Mutational analysis of a nanobody against a viral head decoration protein

The target is the head decoration protein from viral metagenome, possibly a single domain of it: MSQQIGHIEFDTMGHESPQHTVGALFESPDGKTYRYVKFDDGAAVAAVAKNVCYIKAIDLANGVYTISSDYADAGSLRNFVDGVFLSALTDGYYGFVQTYGECKGVATDGGGDIVKGDFAIAAAANGQVDRMIAGTAPTYKVVGLALADDGLATVDLFLLLAQ
The starting binder is a nanobody (VHH), with both chains numbered sequentially from their first residue: QVKLEESGGGLVQAGGSLRLSCAASGRTSGISFMGWFRQTPGKERELVAAIDSRGSSTHYADSVKGRFTISRDNAKSTVYLQMNSLKPEDTAVYYCAAYDYRENTMYWGPGTQVTVSS

The predicted pose of the binder on its target:
């Protein structure tokens, strides 16, 4: 049973110092899962809500779990999608990304070709997803299952990342 | 290293029912998704029904809503597709699929033929 004082707000712009265990997964009663991370592009530009994010560095023994908005900048795990930004998370701050469950309005590459029931994979463009043709091997990280036809710039997904 | 094995396909008259089963074996702990796809010759595989690893969320193609039900027995790593009110348009090879999120790997079964005669 959750308490009001234990309520966690997942869609904040974040905090300069960690408020939770960095890298930990948080499951909400609605079946969604979130990861507490540090956003670190080093660019002083806030995250774009509903863009995917990429693992940049993990060293849990030292409290490090950083993600970026740019997979070319994301350390040793290129194309390793960790979650979806929920807000304009401040660069250098700690906050949540969603990793599992229903997530509306995830950014696409604008091709308009994702239909309900497709898998969505990380697109070549940063922050976006693209169509995976069913029956093929994924060429990038699978992000989720499309819950509706895309809306040109966005698609509603059931996220299939960490849980 | 997950293996999927479908069963329950066959020939059925329109209006009839079939129950497909898919048993997953091997290292299944990373499976976040299981579902059924179907394919007719010359066409892409299409999603029929999907269920998340917790068994709490189900998704269906519009053409099968109200007629097909997906369910999961997590203790047996088995997914079922109950197909009722079958139509000739449901004739296809049905493939079980599982996605392992840790390995970014899509596993497919060998497929089972479902044929609905008019």
């Amino acid at each position: 049973m959750s308490q009001q004082i234990g309520h966690i707000e997942f869609d904040t712009m974040g905090h300069e110092s960690p408020q939770h265990t960095v890298g930990a997964l948080f499951e909400s009663p609605d079946g969604k899962t979130y990861r507490y991370v540090k956003f670190d592009d080093g660019a002083a530009v806030a995250a774009v809500a509903k863009n995917v994010c990429y693992i940049k560095a993990i060293d849990l023994a030292n409290g490090v779990y950083t993600i970026s908005s740019d997979y070319a900048d994301a350390g040793s795990l290129r194309n390793f999608v960790d979650g979806v930004f929920l807000s304009a998370l401040t660069d250098g701050y700690y906050g949540f990304v969603q990793t599992y469950g229903e997530c509306k309005g995830v950014a696409t590459d604008g091709g308009g070709d994702i239909v309900k029931g497709d898998f969505a994979i990380a697109a070549a463009a940063n922050g976006q997803v693209d169509r995976m043709i069913a029956g093929t091997a994924p060429t990038y990280k699978v992000v989720g299952l499309a819950l509706a036809d895309d809306g040109l710039a966005t698609v509603d997904l059931f996220l299939l990342l960490a849980q | 290293q997950v293996k999927l094995e479908e069963s329950g396909g066959g020939l059925v008259q329109a209006g009839g029912s079939l129950r497909l089963s898919c048993a997953a074996s091997g290292r299944t702990s990373g499976i976040s998704f299981m579902g059924w796809f179907r394919q007719t010759p010359g066409k892409e595989r299409e999603l029929v029904a999907a269920i998340d690893s917790r068994g709490s969320s189900t998704h269906y193609a519009d053409s099968v809503k109200g007629r097909f039900t997906i369910s999961r027995d997590n203790a047996k790593s088995t997914v079922y597709l109950q197909m009722n009110s079958l139509k000739p348009e449901d004739t296809a090879v049905y493939y079980c699929a599982a996605y392992d999120y840790r390995e970014n790997t899509m596993y497919w079964g060998p497929g089972t033929q479902v044929t609905v005669s008019s």
All structures and binding outcomes described here were computed; none was measured in an experiment.

1. Given G30S, a mutation in CDR1 of the nanobody, the model would expect binding that is diminished relative to the starting design. The contacts offer no explanation: neither the original glycine nor the serine that replaced it held any steady contact with the target. Serine adds only a small polar side chain, and whatever it disturbed does not show at the interface. The starting design remained the working design.

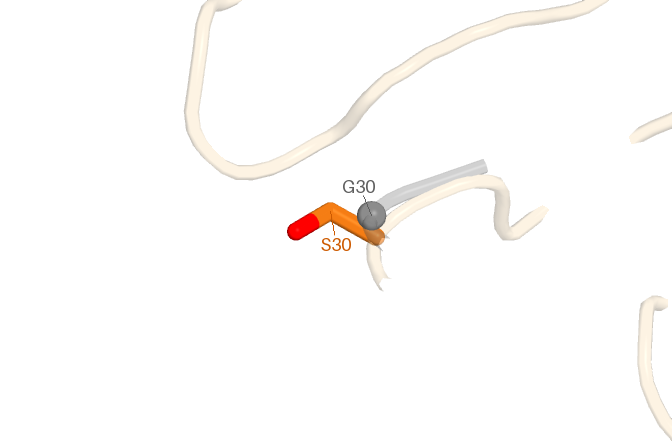
Close-up of G30S, with the old side chain in gray and the new one in orange; target residues are drawn in blue in this series, but none is close enough to appear here. Here and below, any dashes link polar atoms that lie close in one sampled model; a bond that most other predictions lack is treated as absent in the text.

2. Under Y99T, in CDR3, binding to the target is predicted to be much worse. In the working design, the binder's Tyr99 hydrogen-bonded to the target's Lys141 and packed against its Val142 and Leu160. The mutant's pose was too uncertain to show what Thr99 touched. Threonine is smaller and has no aromatic ring, so lost packing surface is a likely contributor. The mutation was not kept.

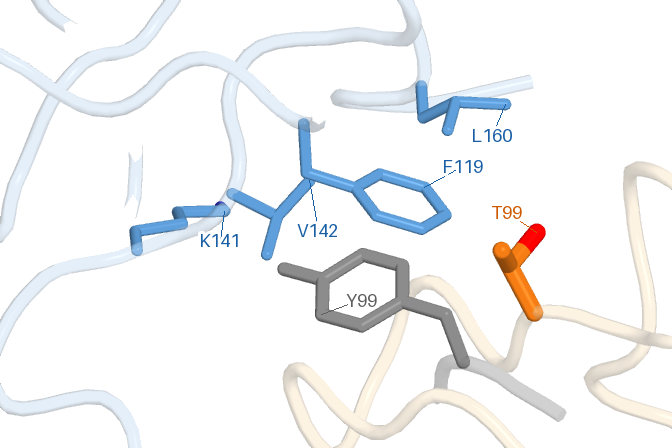
Close-up of Y99T with target residues Phe119, Lys141, Val142 and Leu160.

3. N104R, also in CDR3, compared with the working design, is predicted to reduce affinity for the target by a large margin. Asn104 of the binder used its side chain to hydrogen-bond to the backbone of the target's Tyr140 and Val142, and it lay against Lys141. No reliable placement emerged for the arginine. One plausible problem is charge, since the mutation brings a second positive group towards Lys141. Asn104 was retained.

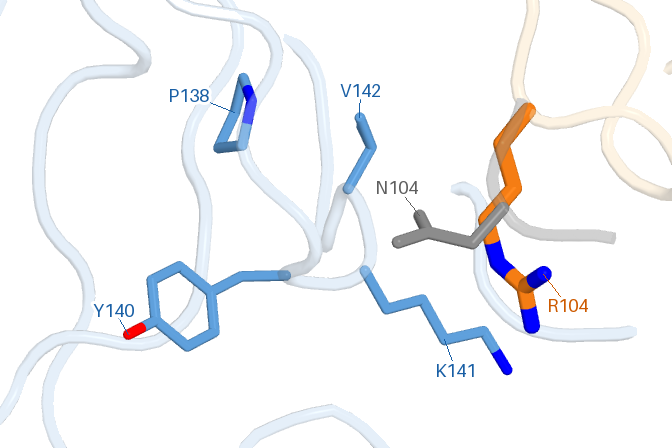
Close-up of N104R with target residues Pro138, Tyr140, Lys141 and Val142.

4. Here is the call for Y101D, another CDR3 mutation: predicted binding is sharply down. The binder's Tyr101 made a hydrogen bond from its backbone to the target's Lys141, while its side chain packed on Leu161, Ala162 and Gln163. The model gave no trustworthy position for Asp101. Replacing a broad aromatic ring with a small charged group probably suits the apolar Leu161 and Ala162 poorly. The working design stayed as it was.

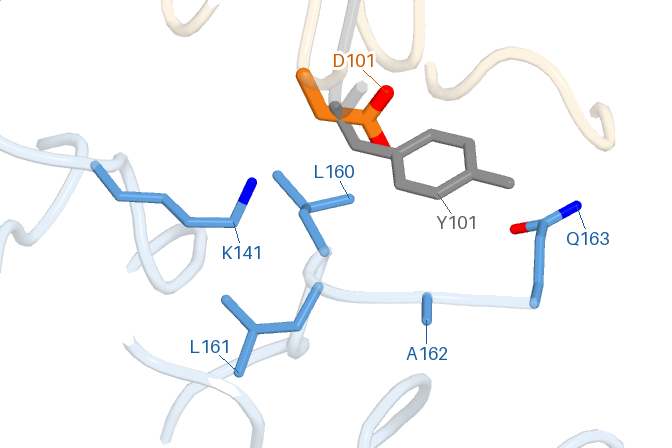
Close-up of Y101D with target residues Lys141, Leu160, Leu161, Ala162 and Gln163.

5. Versus the working design, the Y99W variant is probably the weaker binder, and by a wide margin. This mutant returned to CDR3 position 99 with a larger aromatic residue. Trp99 still packed on the target's Val142 and Leu160, but the hydrogen bond that Tyr99 had made to Lys141 was gone. That loss may account for part of the drop, though it hardly seems enough for all of it. Tyr99 was kept.

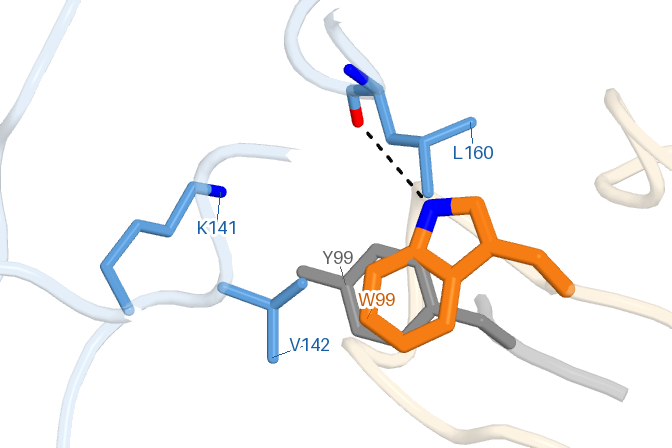
Close-up of Y99W with target residues Lys141, Val142 and Leu160.

6. Given M106F, at the end of CDR3 nearest the following framework, the model would expect binding that is improved. Met106 of the binder had packed on a single target residue, Phe119. Phe106 kept that contact and added Met132, Pro138 and Val142. The likely benefit is a bulky aromatic side chain covering more of an apolar patch on the target. The mutation was carried forward, and M106F became the working design.

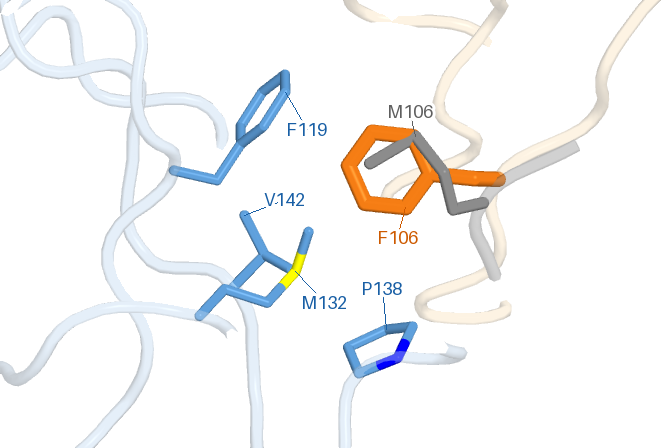
Close-up of M106F with target residues Phe119, Met132, Pro138 and Val142.

7. Under S32N, in CDR1, binding to the target is predicted to be better. Ser32 of the binder had made only marginal contact with the target's Tyr100, Leu160 and Gln163. Asn32 packed on Tyr100 and Leu160, and its side chain formed a hydrogen bond to the backbone of Leu160. A longer polar side chain plausibly reaches a partner that serine could not. S32N joined M106F in the working design.

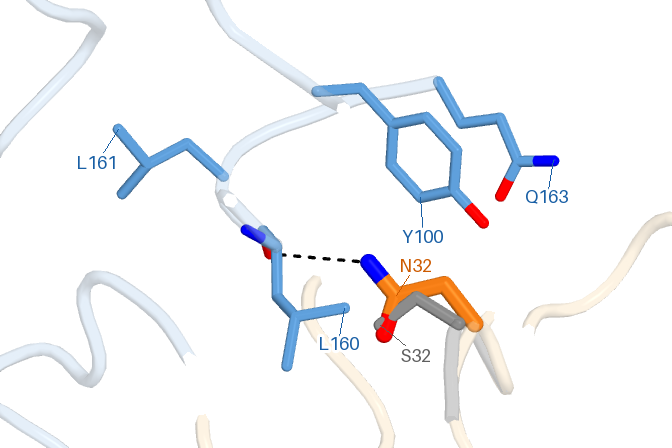
Close-up of S32N with target residues Tyr100, Leu160, Leu161 and Gln163.

8. Y99L, in CDR3, compared with the working design, is predicted to reduce affinity for the target. Leu99 preserved the packing on the target's Val142 and Leu160 but could not replace Tyr99's hydrogen bond to Lys141. Elsewhere, the binder's Asn32 gained a hydrogen bond to the backbone of Leu161, while its Asn104 lost packing on Pro138. The missing polar contact at position 99 is a reasonable explanation, as it was also missing in the tryptophan mutant. Tyr99 stayed.

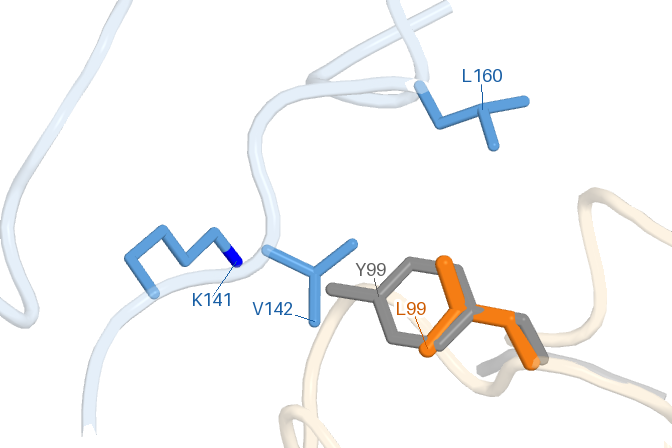
Close-up of Y99L with target residues Lys141, Val142 and Leu160.

9. Here is the call for Y101L, in CDR3: predicted binding is down. The backbone hydrogen bond from position 101 to the target's Lys141 survived, but side-chain packing shifted from Ala162 to Leu161. The binder also lost the Ser53 hydrogen bond to Tyr100 and the Asn104 packing on Pro138. Leucine is apolar yet lacks tyrosine's ring and hydroxyl, so apolar character alone may not be enough here. The mutation was dropped.

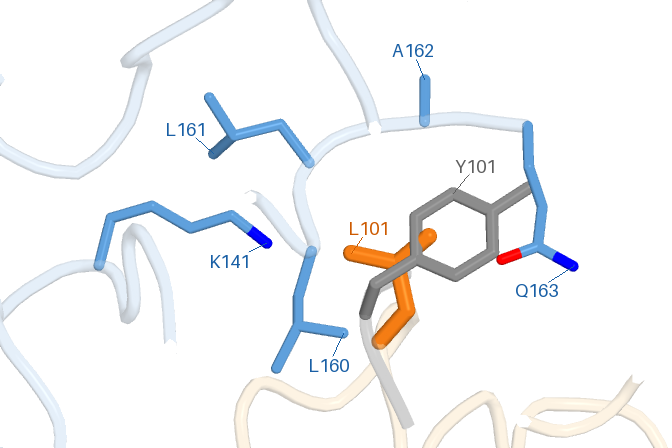
Close-up of Y101L with target residues Lys141, Leu160, Leu161, Ala162 and Gln163.

10. Versus the working design, the S57W variant, mutated in CDR2, is probably the stronger binder. Ser57 had packed only on the target's Phe158. Trp57 kept that contact, packed on Glu102 and Leu147 as well, and hydrogen-bonded to Glu102. The binder's Tyr101 also gained a hydrogen bond to the backbone of Gln163. Against this, Asp52 and Ser53 lost hydrogen bonds to Tyr100, and Arg54 lost its packing on Glu27. The larger aromatic surface plausibly outweighed those losses. S57W was added to S32N and M106F.

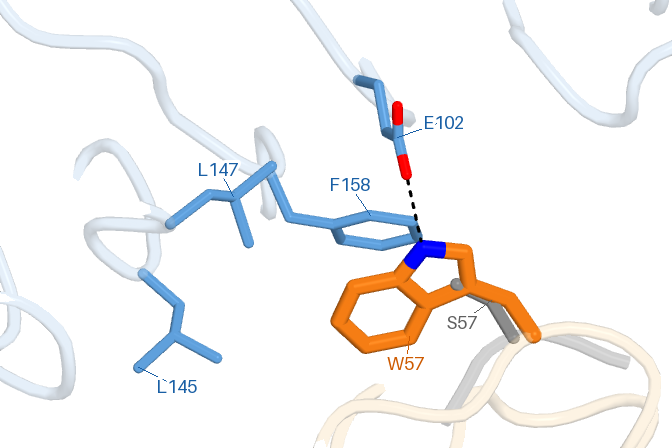
Close-up of S57W with target residues Glu102, Leu145, Leu147 and Phe158.

11. Given R54T, in CDR2, the model would expect binding that is essentially unaltered. Arg54 of the binder had formed a salt bridge with the target's Glu27, whereas Thr54 made no steady contact. Losing an ion pair at so little predicted cost suggests that it contributed little overall, perhaps because such pairs are often exposed to water. The working design kept Arg54.

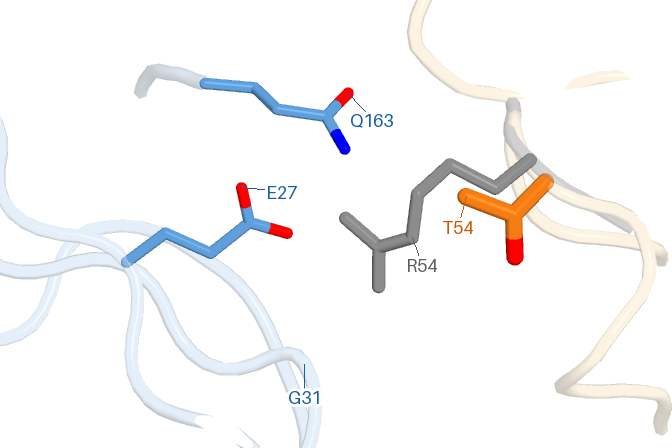
Close-up of R54T with target residues Glu27, Gly31 and Gln163.

12. Under F33Y, in CDR1, binding to the target is predicted to be worse. The listed contacts did not change: Phe33 and Tyr33 alike packed on the target's Phe119 and Leu160. The mutation adds only a hydroxyl group, and a plausible reading is that this polar group is unwelcome beside two apolar residues, with no new hydrogen bond to repay it. Phe33 was retained.

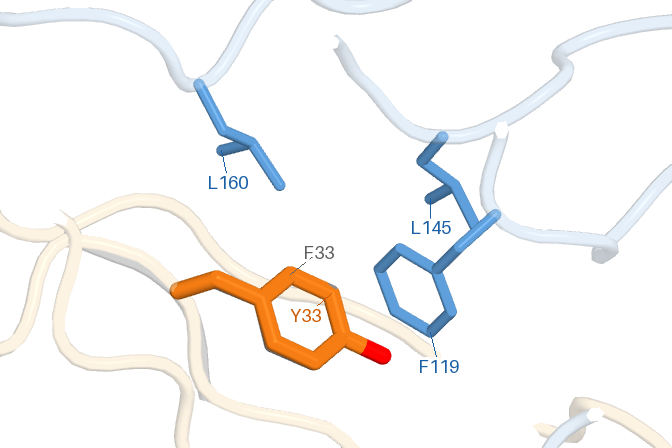
Close-up of F33Y with target residues Phe119, Leu145 and Leu160.

13. N104M, in CDR3, compared with the working design, is predicted to reduce affinity for the target. Asn104 had hydrogen-bonded to the backbone of the target's Tyr140 and Val142 and packed on Pro138 and Lys141. Met104 kept only the Lys141 packing and added Asn79. The binder's Tyr99 and Tyr101 also lost their hydrogen bonds to Lys141. Methionine's side chain cannot replace asparagine's polar contacts, which probably explains much of the decline. Asn104 stayed.

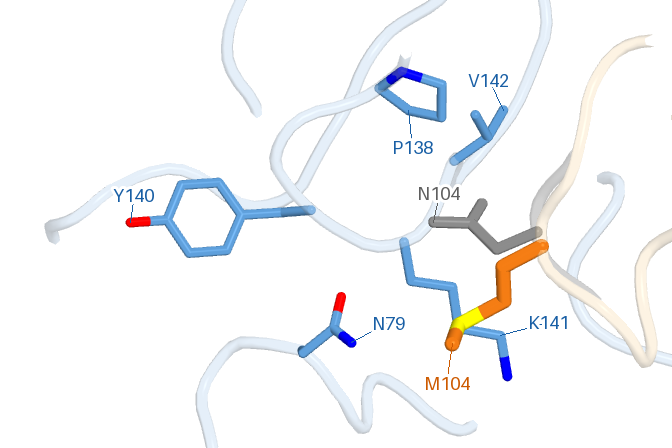
Close-up of N104M with target residues Asn79, Pro138, Tyr140, Lys141 and Val142.

14. Here is the call for W57I, in CDR2: predicted binding is sharply down. Ile57 still packed on the target's Phe158 but lost Leu147 and both the packing and the hydrogen bond to Glu102. Leu47 of the binder lost Leu145, and Tyr101 lost its bond to the Gln163 backbone. Arg54 gained contacts with Glu27, Gly31 and Thr33, evidently without compensating. Isoleucine is smaller and has no polar group to engage Glu102. Trp57 was kept.

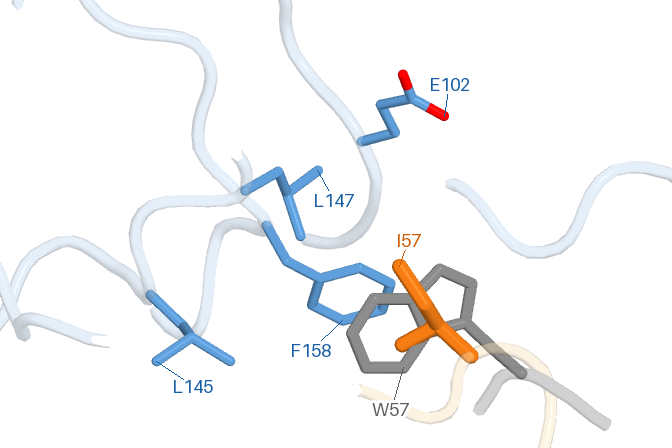
Close-up of W57I with target residues Glu102, Leu145, Leu147 and Phe158.

15. Versus the working design, the R54G variant, mutated in CDR2, is probably an equally good binder. Removing the side chain abolished the salt bridge to the target's Glu27. Meanwhile, the binder's Ser53 gained a hydrogen bond to Tyr100, and the backbone of Tyr60 gained one to Lys116. These may offset the loss, but the threonine mutant held level without them, so the ion pair itself seems to matter little. Arg54 remained.

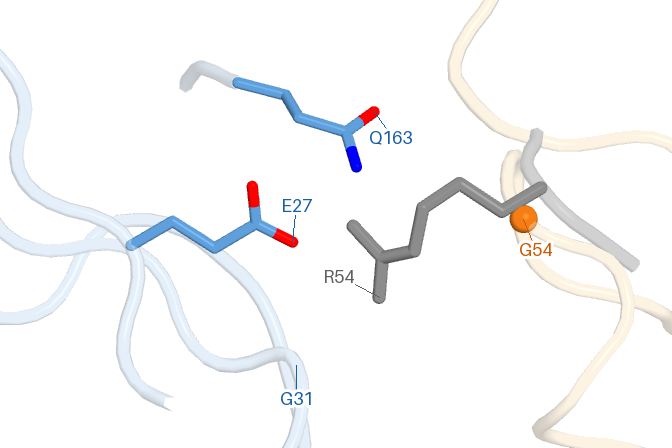
Close-up of R54G with target residues Glu27, Gly31 and Gln163.

The overall best design carries S32N, S57W and M106F, and is predicted to bind far better than the starting nanobody: QVKLEESGGGLVQAGGSLRLSCAASGRTSGINFMGWFRQTPGKERELVAAIDSRGSWTHYADSVKGRFTISRDNAKSTVYLQMNSLKPEDTAVYYCAAYDYRENTFYWGPGTQVTVSS

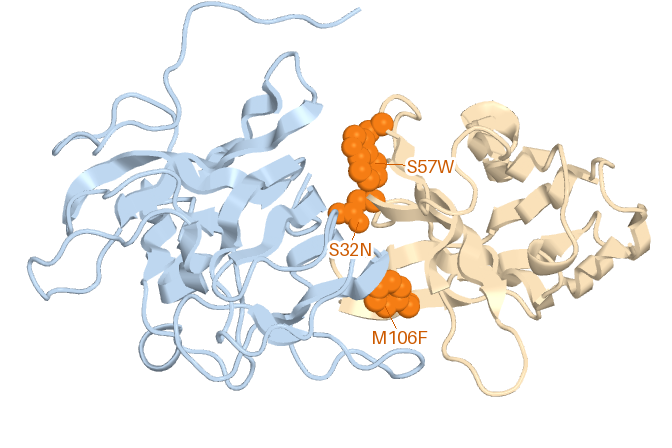
The whole final complex, with the target in pale blue, the binder in pale orange, and the side chains that differ from the start shown as orange spheres.

For this target, the predictions favor a binder that joins aromatic packing to a few well-placed polar contacts. CDR3 carries much of the interface. Position 99 favors tyrosine, which packs on Val142 and Leu160 while hydrogen-bonding to Lys141; threonine, tryptophan and leucine all fared worse. Position 101 also favors tyrosine over aspartate or leucine. At 104, asparagine's small polar side chain suits the exposed backbone of Tyr140 and Val142, and neither arginine nor methionine was an adequate substitute. Position 106 favors phenylalanine over methionine against the patch formed by Phe119, Met132, Pro138 and Val142.

In CDR1, asparagine is preferred to serine at 32, and phenylalanine to tyrosine at 33, where added polarity appears costly. Glycine is preferred to serine at 30, for reasons the contacts do not reveal. In CDR2, position 57 favors tryptophan, which spans Glu102, Leu147 and Phe158; serine and isoleucine both ranked below it. Position 54 looks tolerant, since arginine, threonine and glycine came out about level.

The predictions therefore advise against trading away the polar contacts at 99 and 104, placing a charge at 101, or shrinking the aromatic residue at 57. Contacts made by untested residues, such as the salt bridges from the binder's Glu44 to Arg131 and Asp62 to Lys116, remain part of the modelled interface, but their individual value is unknown.